The target was a DUF3783 domain-containing protein from unclassified Mesotoga.

Target sequence: MSTFELQRAVLLHCDEAATEVLRKSFKDTTVIDCRGLENLTLKEILNSECPKKEAPLTSGEVLCYVIFSGFENSYIGQIIKQIRQYLGRDLVFATTTESNMNWKMSDLLSELAEEHNYFVKARREKLDG

Starting minibinder sequence: GEKERFEFFFMFENPKGNVYFINLEEILTEEQARELREDIIRLAKEHFGMKVLEAEPTLLPPQ

Folding the sequences together gives this model.
Amino acid sequence: MSTFELQRAVLLHCDEAATEVLRKSFKDTTVIDCRGLENLTLKEILNSECPKKEAPLTSGEVLCYVIFSGFENSYIGQIIKQIRQYLGRDLVFATTTESNMNWKMSDLLSELAEEHNYFVKARREKLDG
Amino acid sequence: GEKERFEFFFMFENPKGNVYFINLEEILTEEQARELREDIIRLAKEHFGMKVLEAEPTLLPPQ
């Protein structure tokens, strides 16, 4: 099949409520709910028309991940600002890259969580004085 | 210094080739905003080996 990979996509790994809100924010963009796809690579998720979902690998997840594919950097900045103003919660933002396309979603989420949590802790300590 | 509302937008690339974003808002003096920017960049470079792709703050209108 000559179906090209999605030109622009947003990969979400969030709770159901946040996912619903975020889908509305991306009406003209492919939005993929990645809950249940944690064992697939980003490439597999992006290239699949109907990926087979499994039970999510984690429960009690509090972080909301928004991963951009195929967006220009300046446009991502505008989107992040809008999302944070609208949702008012802690979100983790990233992109697909040539390097991470072959990573499992679970591995990417783990990496992002570690980075995010480190920066949040460091910022809190500085501001709390 | 007078405190203002600043928006920070950071884009970092780590050694594994992942791009990570930080977007936050704080009510700070201009000096404090500069210090926060420098601290976040320093932590990104020193702890994670990240390269800075974007790190400019924006002064926001008052709420």

All structures and binding effects described here were computed, and would need to be confirmed by experiment.

The first mutant changed binder leucine 36 and leucine 60 to tryptophan, with no predicted change in binding relative to the template, the best design so far and here the starting one. Leu36 had only grazed the target, whereas Trp36 lay against its helical Ala122, Arg123 and Lys126. Trp60, in a loop, found no lasting partner. Added contact alone was evidently not enough.

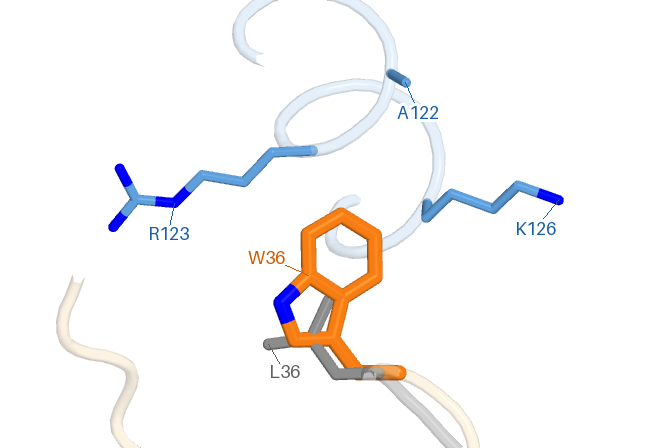
Leucine 36 to tryptophan, with the old side chain gray, the new one orange, and target Ala122, Arg123 and Lys126 blue. In every panel, a dashed line is a polar contact in that particular model; some don't hold up in repeat predictions, and the text doesn't count them.

Leucine 43 to glutamate, with alanine 55 to proline, was also predicted to be neutral. Glu43 kept the leucine's contact with target Tyr118 and added a hydrogen bond, while Pro55 merely brushed the target. Binder Asn23 lost its hydrogen bond to target Arg84, perhaps offsetting any benefit.

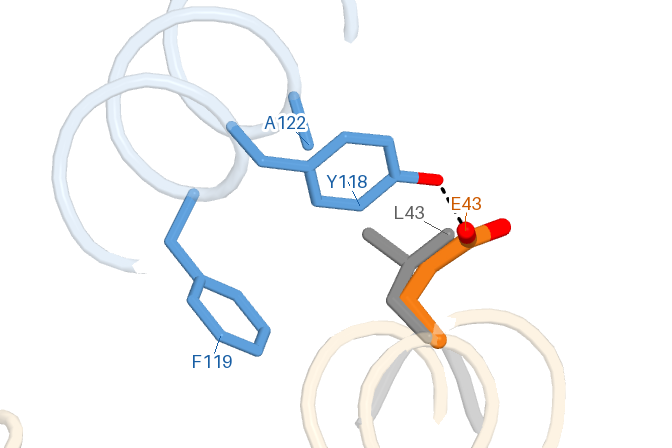
Leucine 43 to glutamate, beside target Tyr118, Phe119 and Ala122.

Proline 57 to leucine gave a predicted gain and became the template. Neither residue held a contact with the target, but elsewhere binder Phe12 met target Phe119 and binder Glu35 formed a salt bridge with target Lys126. Proline lacks the backbone amide hydrogen used in sheet pairing, so its replacement may have settled the binder's third strand.

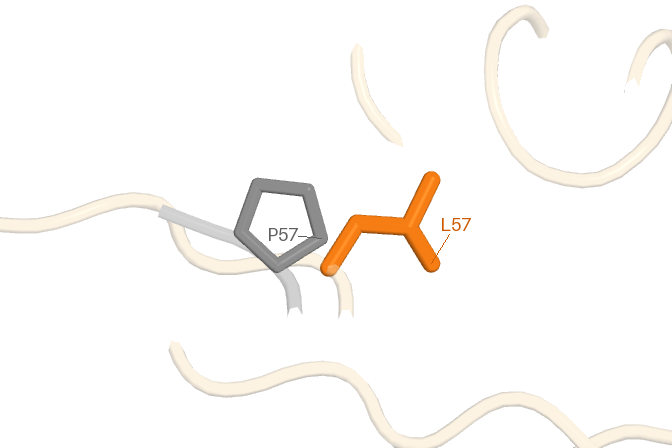
Proline 57 to leucine, with no target residue near enough to be drawn.

Asparagine 14 to tyrosine, together with leucine 36 to glutamate, was expected to hurt badly. From the first strand, Asn14 had hydrogen-bonded to target Glu111 and Glu115; the tyrosine reached only Glu115. Glu36 gained a salt bridge to target Arg123, while binder Glu35 lost its own to target Lys126. A compact amide may have fitted the two carboxylates better than a bulky ring, although neither substitution could be blamed separately.

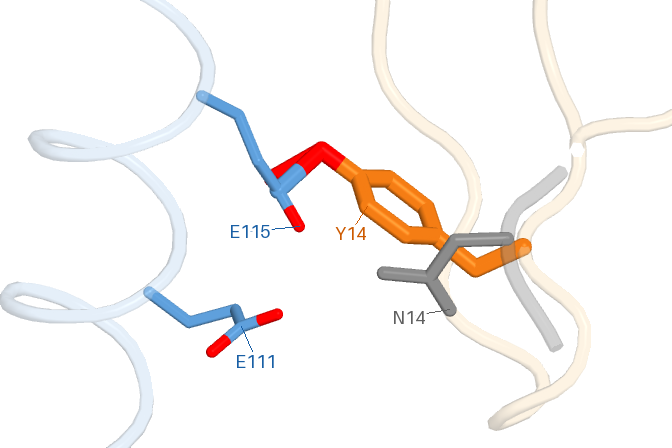
Asparagine 14 to tyrosine, beside target Glu111 and Glu115.

Leucine 24 to phenylalanine was expected to help, and was carried forward. Both side chains rested on target Arg123 from the second strand, so the contacts alone did not explain the difference. An aromatic face can attract arginine's flat, positive guanidinium group, which plausibly made it the better partner.

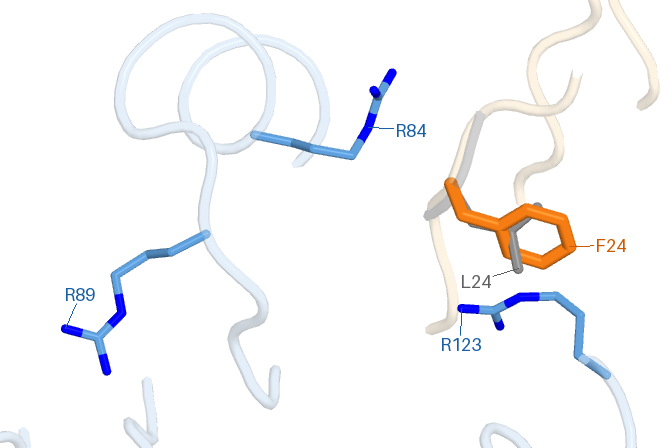
Leucine 24 to phenylalanine, with target Arg84, Arg89 and Arg123.

A predicted loss followed from phenylalanine 21 to lysine. Phe21, in the second strand, had sat among target Ile76, Ile80, Phe93, Ala94 and Thr95. Lysine preserved the backbone hydrogen bond to Phe93 and all the packing except that with Ala94. The likely cost was chemical, since a flexible, charged chain had replaced a ring in a largely nonpolar patch.

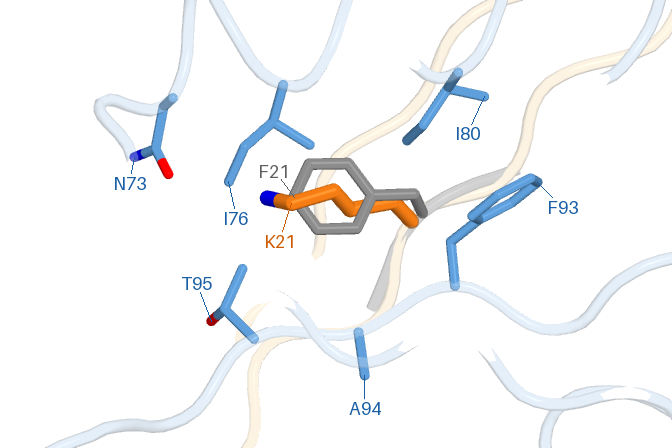
Phenylalanine 21 to lysine, among target Ile76, Ile80, Phe93, Ala94 and Thr95.

Combining tyrosine 20 to glutamine with histidine 47 to threonine left predicted binding about level. Gln20 gave up target His116 and Phe119, but touched target Leu112 and hydrogen-bonded to Glu115. Thr47 stayed against target Tyr118 without the histidine's hydrogen bond. The new contacts may have compensated for the old.

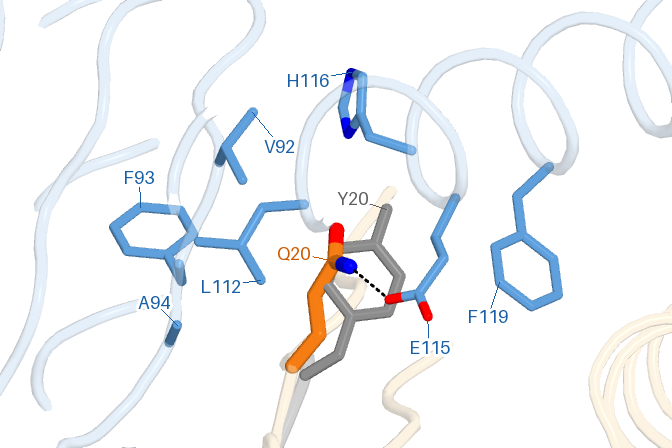
Tyrosine 20 to glutamine, near target Leu112, Glu115, His116 and Phe119.

Glutamate 25 to tryptophan was expected neither to help nor to hurt. The glutamate's salt bridge to target Arg84 disappeared, as did binder Asn23's hydrogen bond to that arginine, and the indole found no stable contact. These polar links apparently contributed little, as is common where water competes for them.

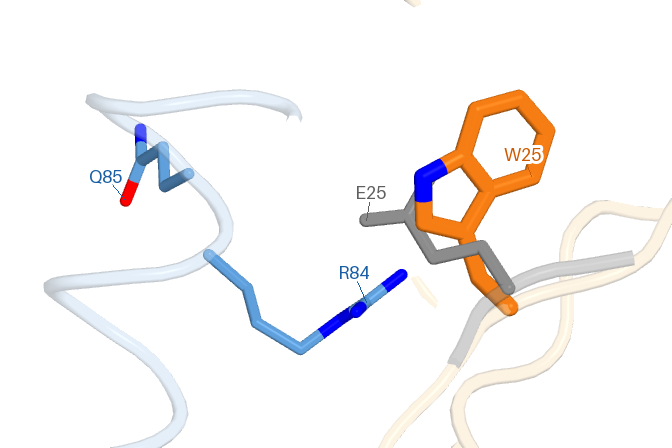
Glutamate 25 to tryptophan, near target Arg84 and Gln85.

The mutant carrying leucine 43 to isoleucine and histidine 47 to glutamine showed no appreciable predicted change. Both helix positions still leaned on target Tyr118, with Gln47 preserving the hydrogen bond and Ile43 also reaching target Phe119. Each replacement seemed to do much the same job as its predecessor.

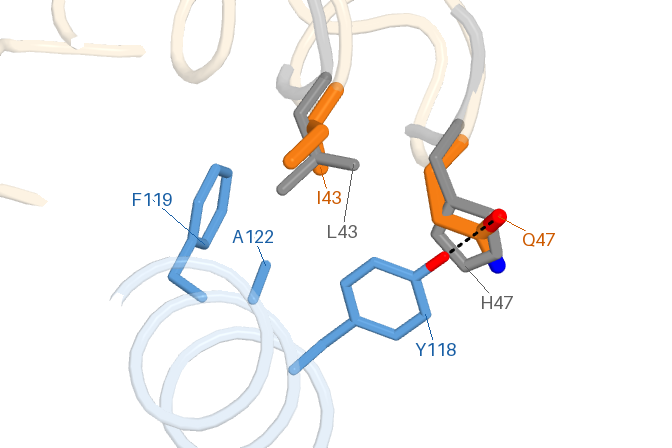
Leucine 43 to isoleucine and histidine 47 to glutamine, beside target Tyr118, Phe119 and Ala122.

Phenylalanine 48 to glycine brought a predicted loss. The ring had covered target Glu115, Tyr118 and Phe119, and glycine left nothing in its place. Binder Asn14 also lost both hydrogen bonds to the target glutamates, suggesting that the large side chain had supported its neighbors. Glycine may have loosened the binder's helix as well.

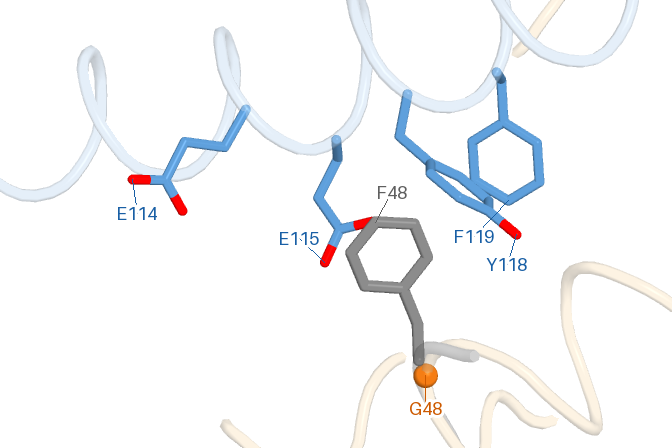
Phenylalanine 48 to glycine, facing target Glu114, Glu115, Tyr118 and Phe119.

For glutamate 7 to glycine, the predicted effect was negligible. The first strand lost its packing against target Lys81 and a salt bridge to target Arg84, a further sign that charge pairing with this arginine was dispensable.

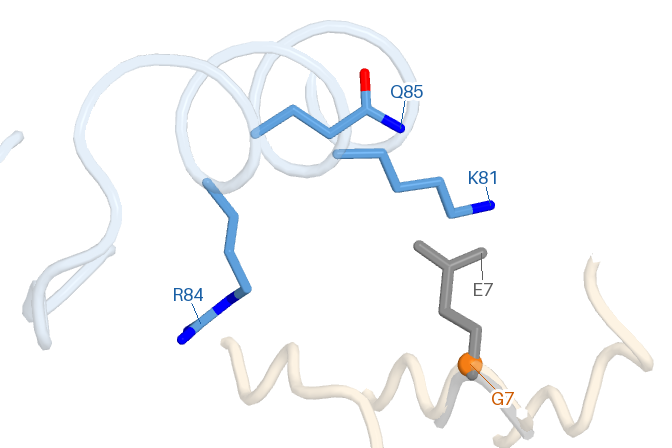
Glutamate 7 to glycine, near target Lys81, Arg84 and Gln85.

Isoleucine 40 to valine made little predicted difference. Although one carbon smaller, valine still reached target Phe119 from the helix, and its branched, nonpolar shape apparently sufficed.

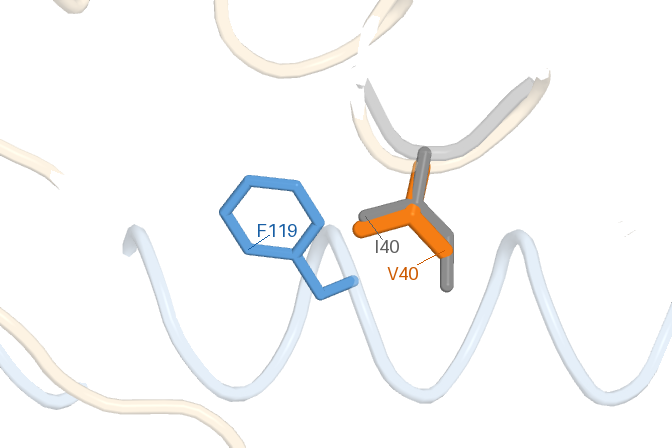
Isoleucine 40 to valine, beside target Phe119.

With tyrosine 20 to tryptophan, expected binding stayed about the same. The larger ring added target Ala94, Leu112 and Glu115 to its contacts, and its hydrogen bond moved from target His116 to Glu115. Meanwhile binder Asn14 let go of target Glu111, and binder Leu43 of target Tyr118, so the broader footprint may have come at their expense.

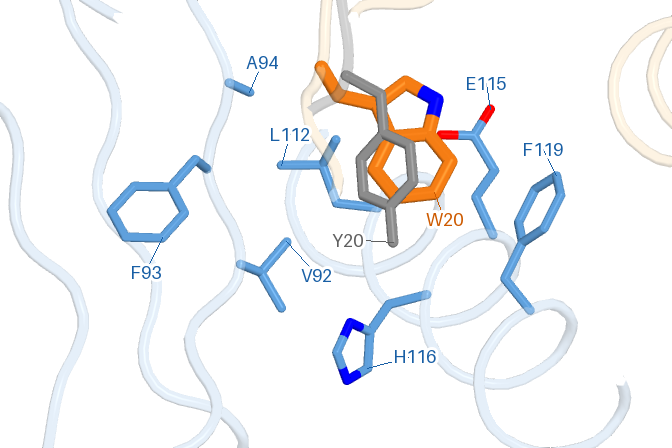
Tyrosine 20 to tryptophan, among target Ala94, Leu112, Glu115, His116 and Phe119.

Glutamate 56 to glutamine was predicted to be neutral. Removing the charge reduced a salt bridge between the third strand and target Lys81 to a glancing contact, which implied that this ion pair also carried little weight.

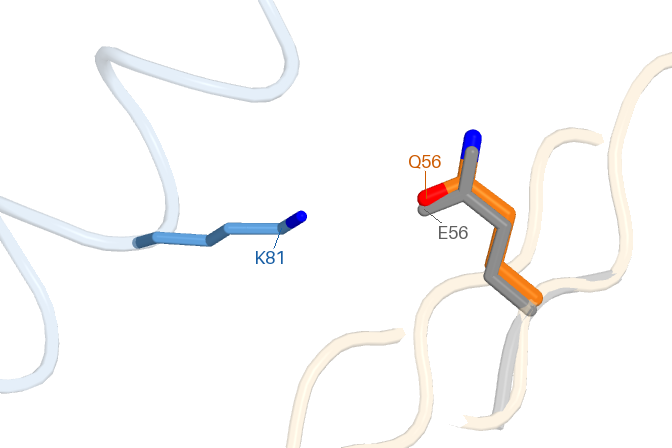
Glutamate 56 to glutamine, near target Lys81.

Phenylalanine 48 to arginine produced neither a predicted gain nor a loss. Arginine retained the packing against target Tyr118 and Phe119 and formed salt bridges with target Glu114 and Glu115, although a few contacts lapsed elsewhere. Set beside the glycine mutant, this suggested that the position needed a side chain long enough to cover the target's rings, but not necessarily an aromatic one.

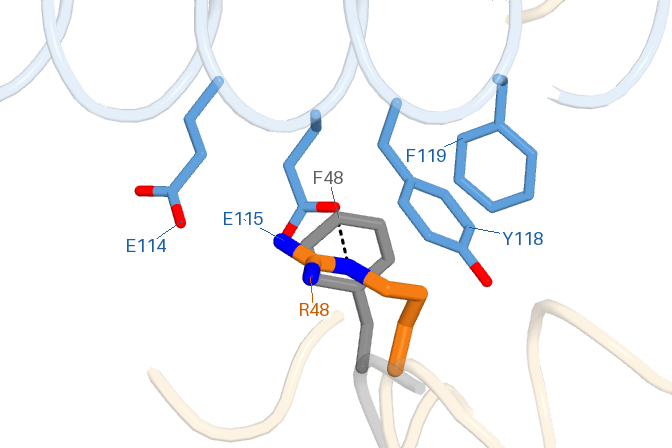
Phenylalanine 48 to arginine, facing target Glu114, Glu115, Tyr118 and Phe119.

Isoleucine 22 to leucine, paired with arginine 37 to alanine, was expected to help, and both entered the template. Position 22 touched target Phe119 before and after, while position 37 made no lasting target contact in either form. Along the second strand, binder Val19, Tyr20 and Glu26 gained packing against target Thr95, Leu112 and Arg123, respectively. Leucine may have seated the strand better, or alanine may have favored the helix; the two were not tested apart.

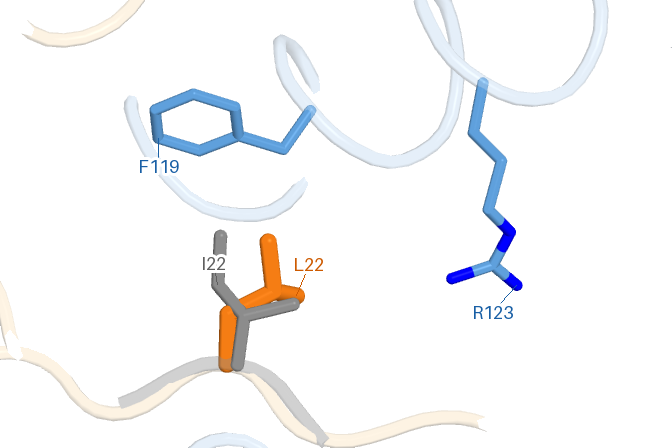
Isoleucine 22 to leucine, beside target Phe119 and Arg123.

Predicted binding held steady after aspartate 39 to glutamate and histidine 47 to lysine. Glu39 lost the aspartate's salt bridge to target Lys126, while Lys47 remained against target Tyr118. That ring had now accepted histidine, threonine, glutamine and lysine as neighbors, and seemed undemanding.

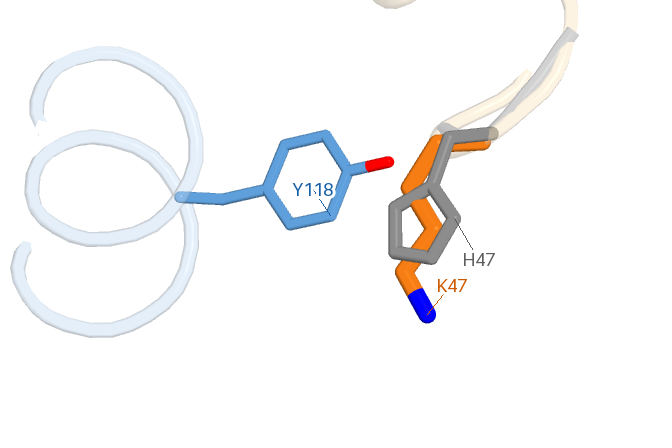
Histidine 47 to lysine, beside target Tyr118.

Alanine 44 to tryptophan caused a large predicted loss. The alanine's methyl group had fitted against target Phe119. Tryptophan touched target Glu115, Tyr118 and Ala122 as well, even hydrogen-bonding to Glu115, but binder Phe12 parted from Phe119 and binder Asn14 lost both its hydrogen bonds to the target. The indole probably wedged apart a region that was already well filled.

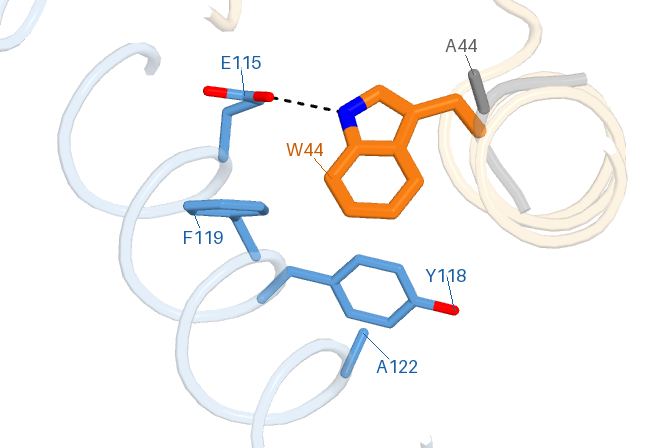
Alanine 44 to tryptophan, among target Glu115, Tyr118, Phe119 and Ala122.

The best design overall carried proline 57 to leucine, leucine 24 to phenylalanine, isoleucine 22 to leucine and arginine 37 to alanine. Its interface was modelled with confidence, and its predicted gain over the start was large.

Final sequence: GEKERFEFFFMFENPKGNVYFLNFEEILTEEQARELAEDIIRLAKEHFGMKVLEAELTLLPPQ

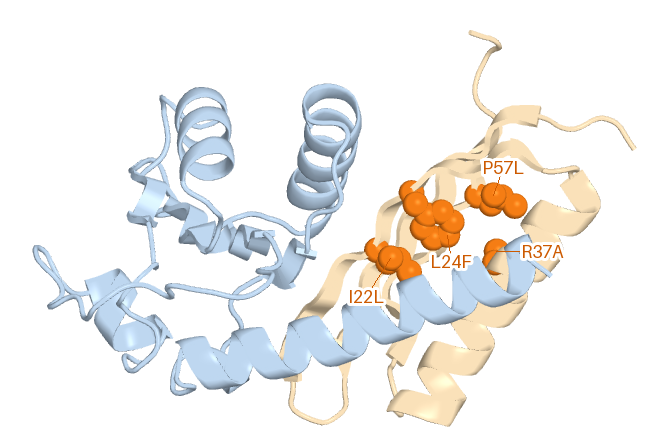
The final complex, with the target pale blue, the binder pale orange, and side chains that differ from the start as orange spheres.

The predictions favored a binder whose second strand paired with the target's backbone at Phe93 and Thr95. That strand did best with phenylalanine at 21 in the nonpolar patch by target Ile76 and Ile80, and phenylalanine at 24 against target Arg123. Around target Phe119, the preferred binder residues were leucine at 22 (tested only with alanine at 37), a branched aliphatic residue at 40, a small one at 44, and a large one, phenylalanine or arginine, at 48. Binder Asn14 appeared worth keeping between target Glu111 and Glu115, and leucine was preferred to proline at 57, away from the interface.

Binder positions 20, 43 and 47 tolerated variety, and individual salt bridges to target Lys81, Arg84 and Lys126 seemed to matter little. The predictions argued against lysine at 21, an empty space at 48, and above all against bulk at 44 or the combination of tyrosine at 14 with glutamate at 36.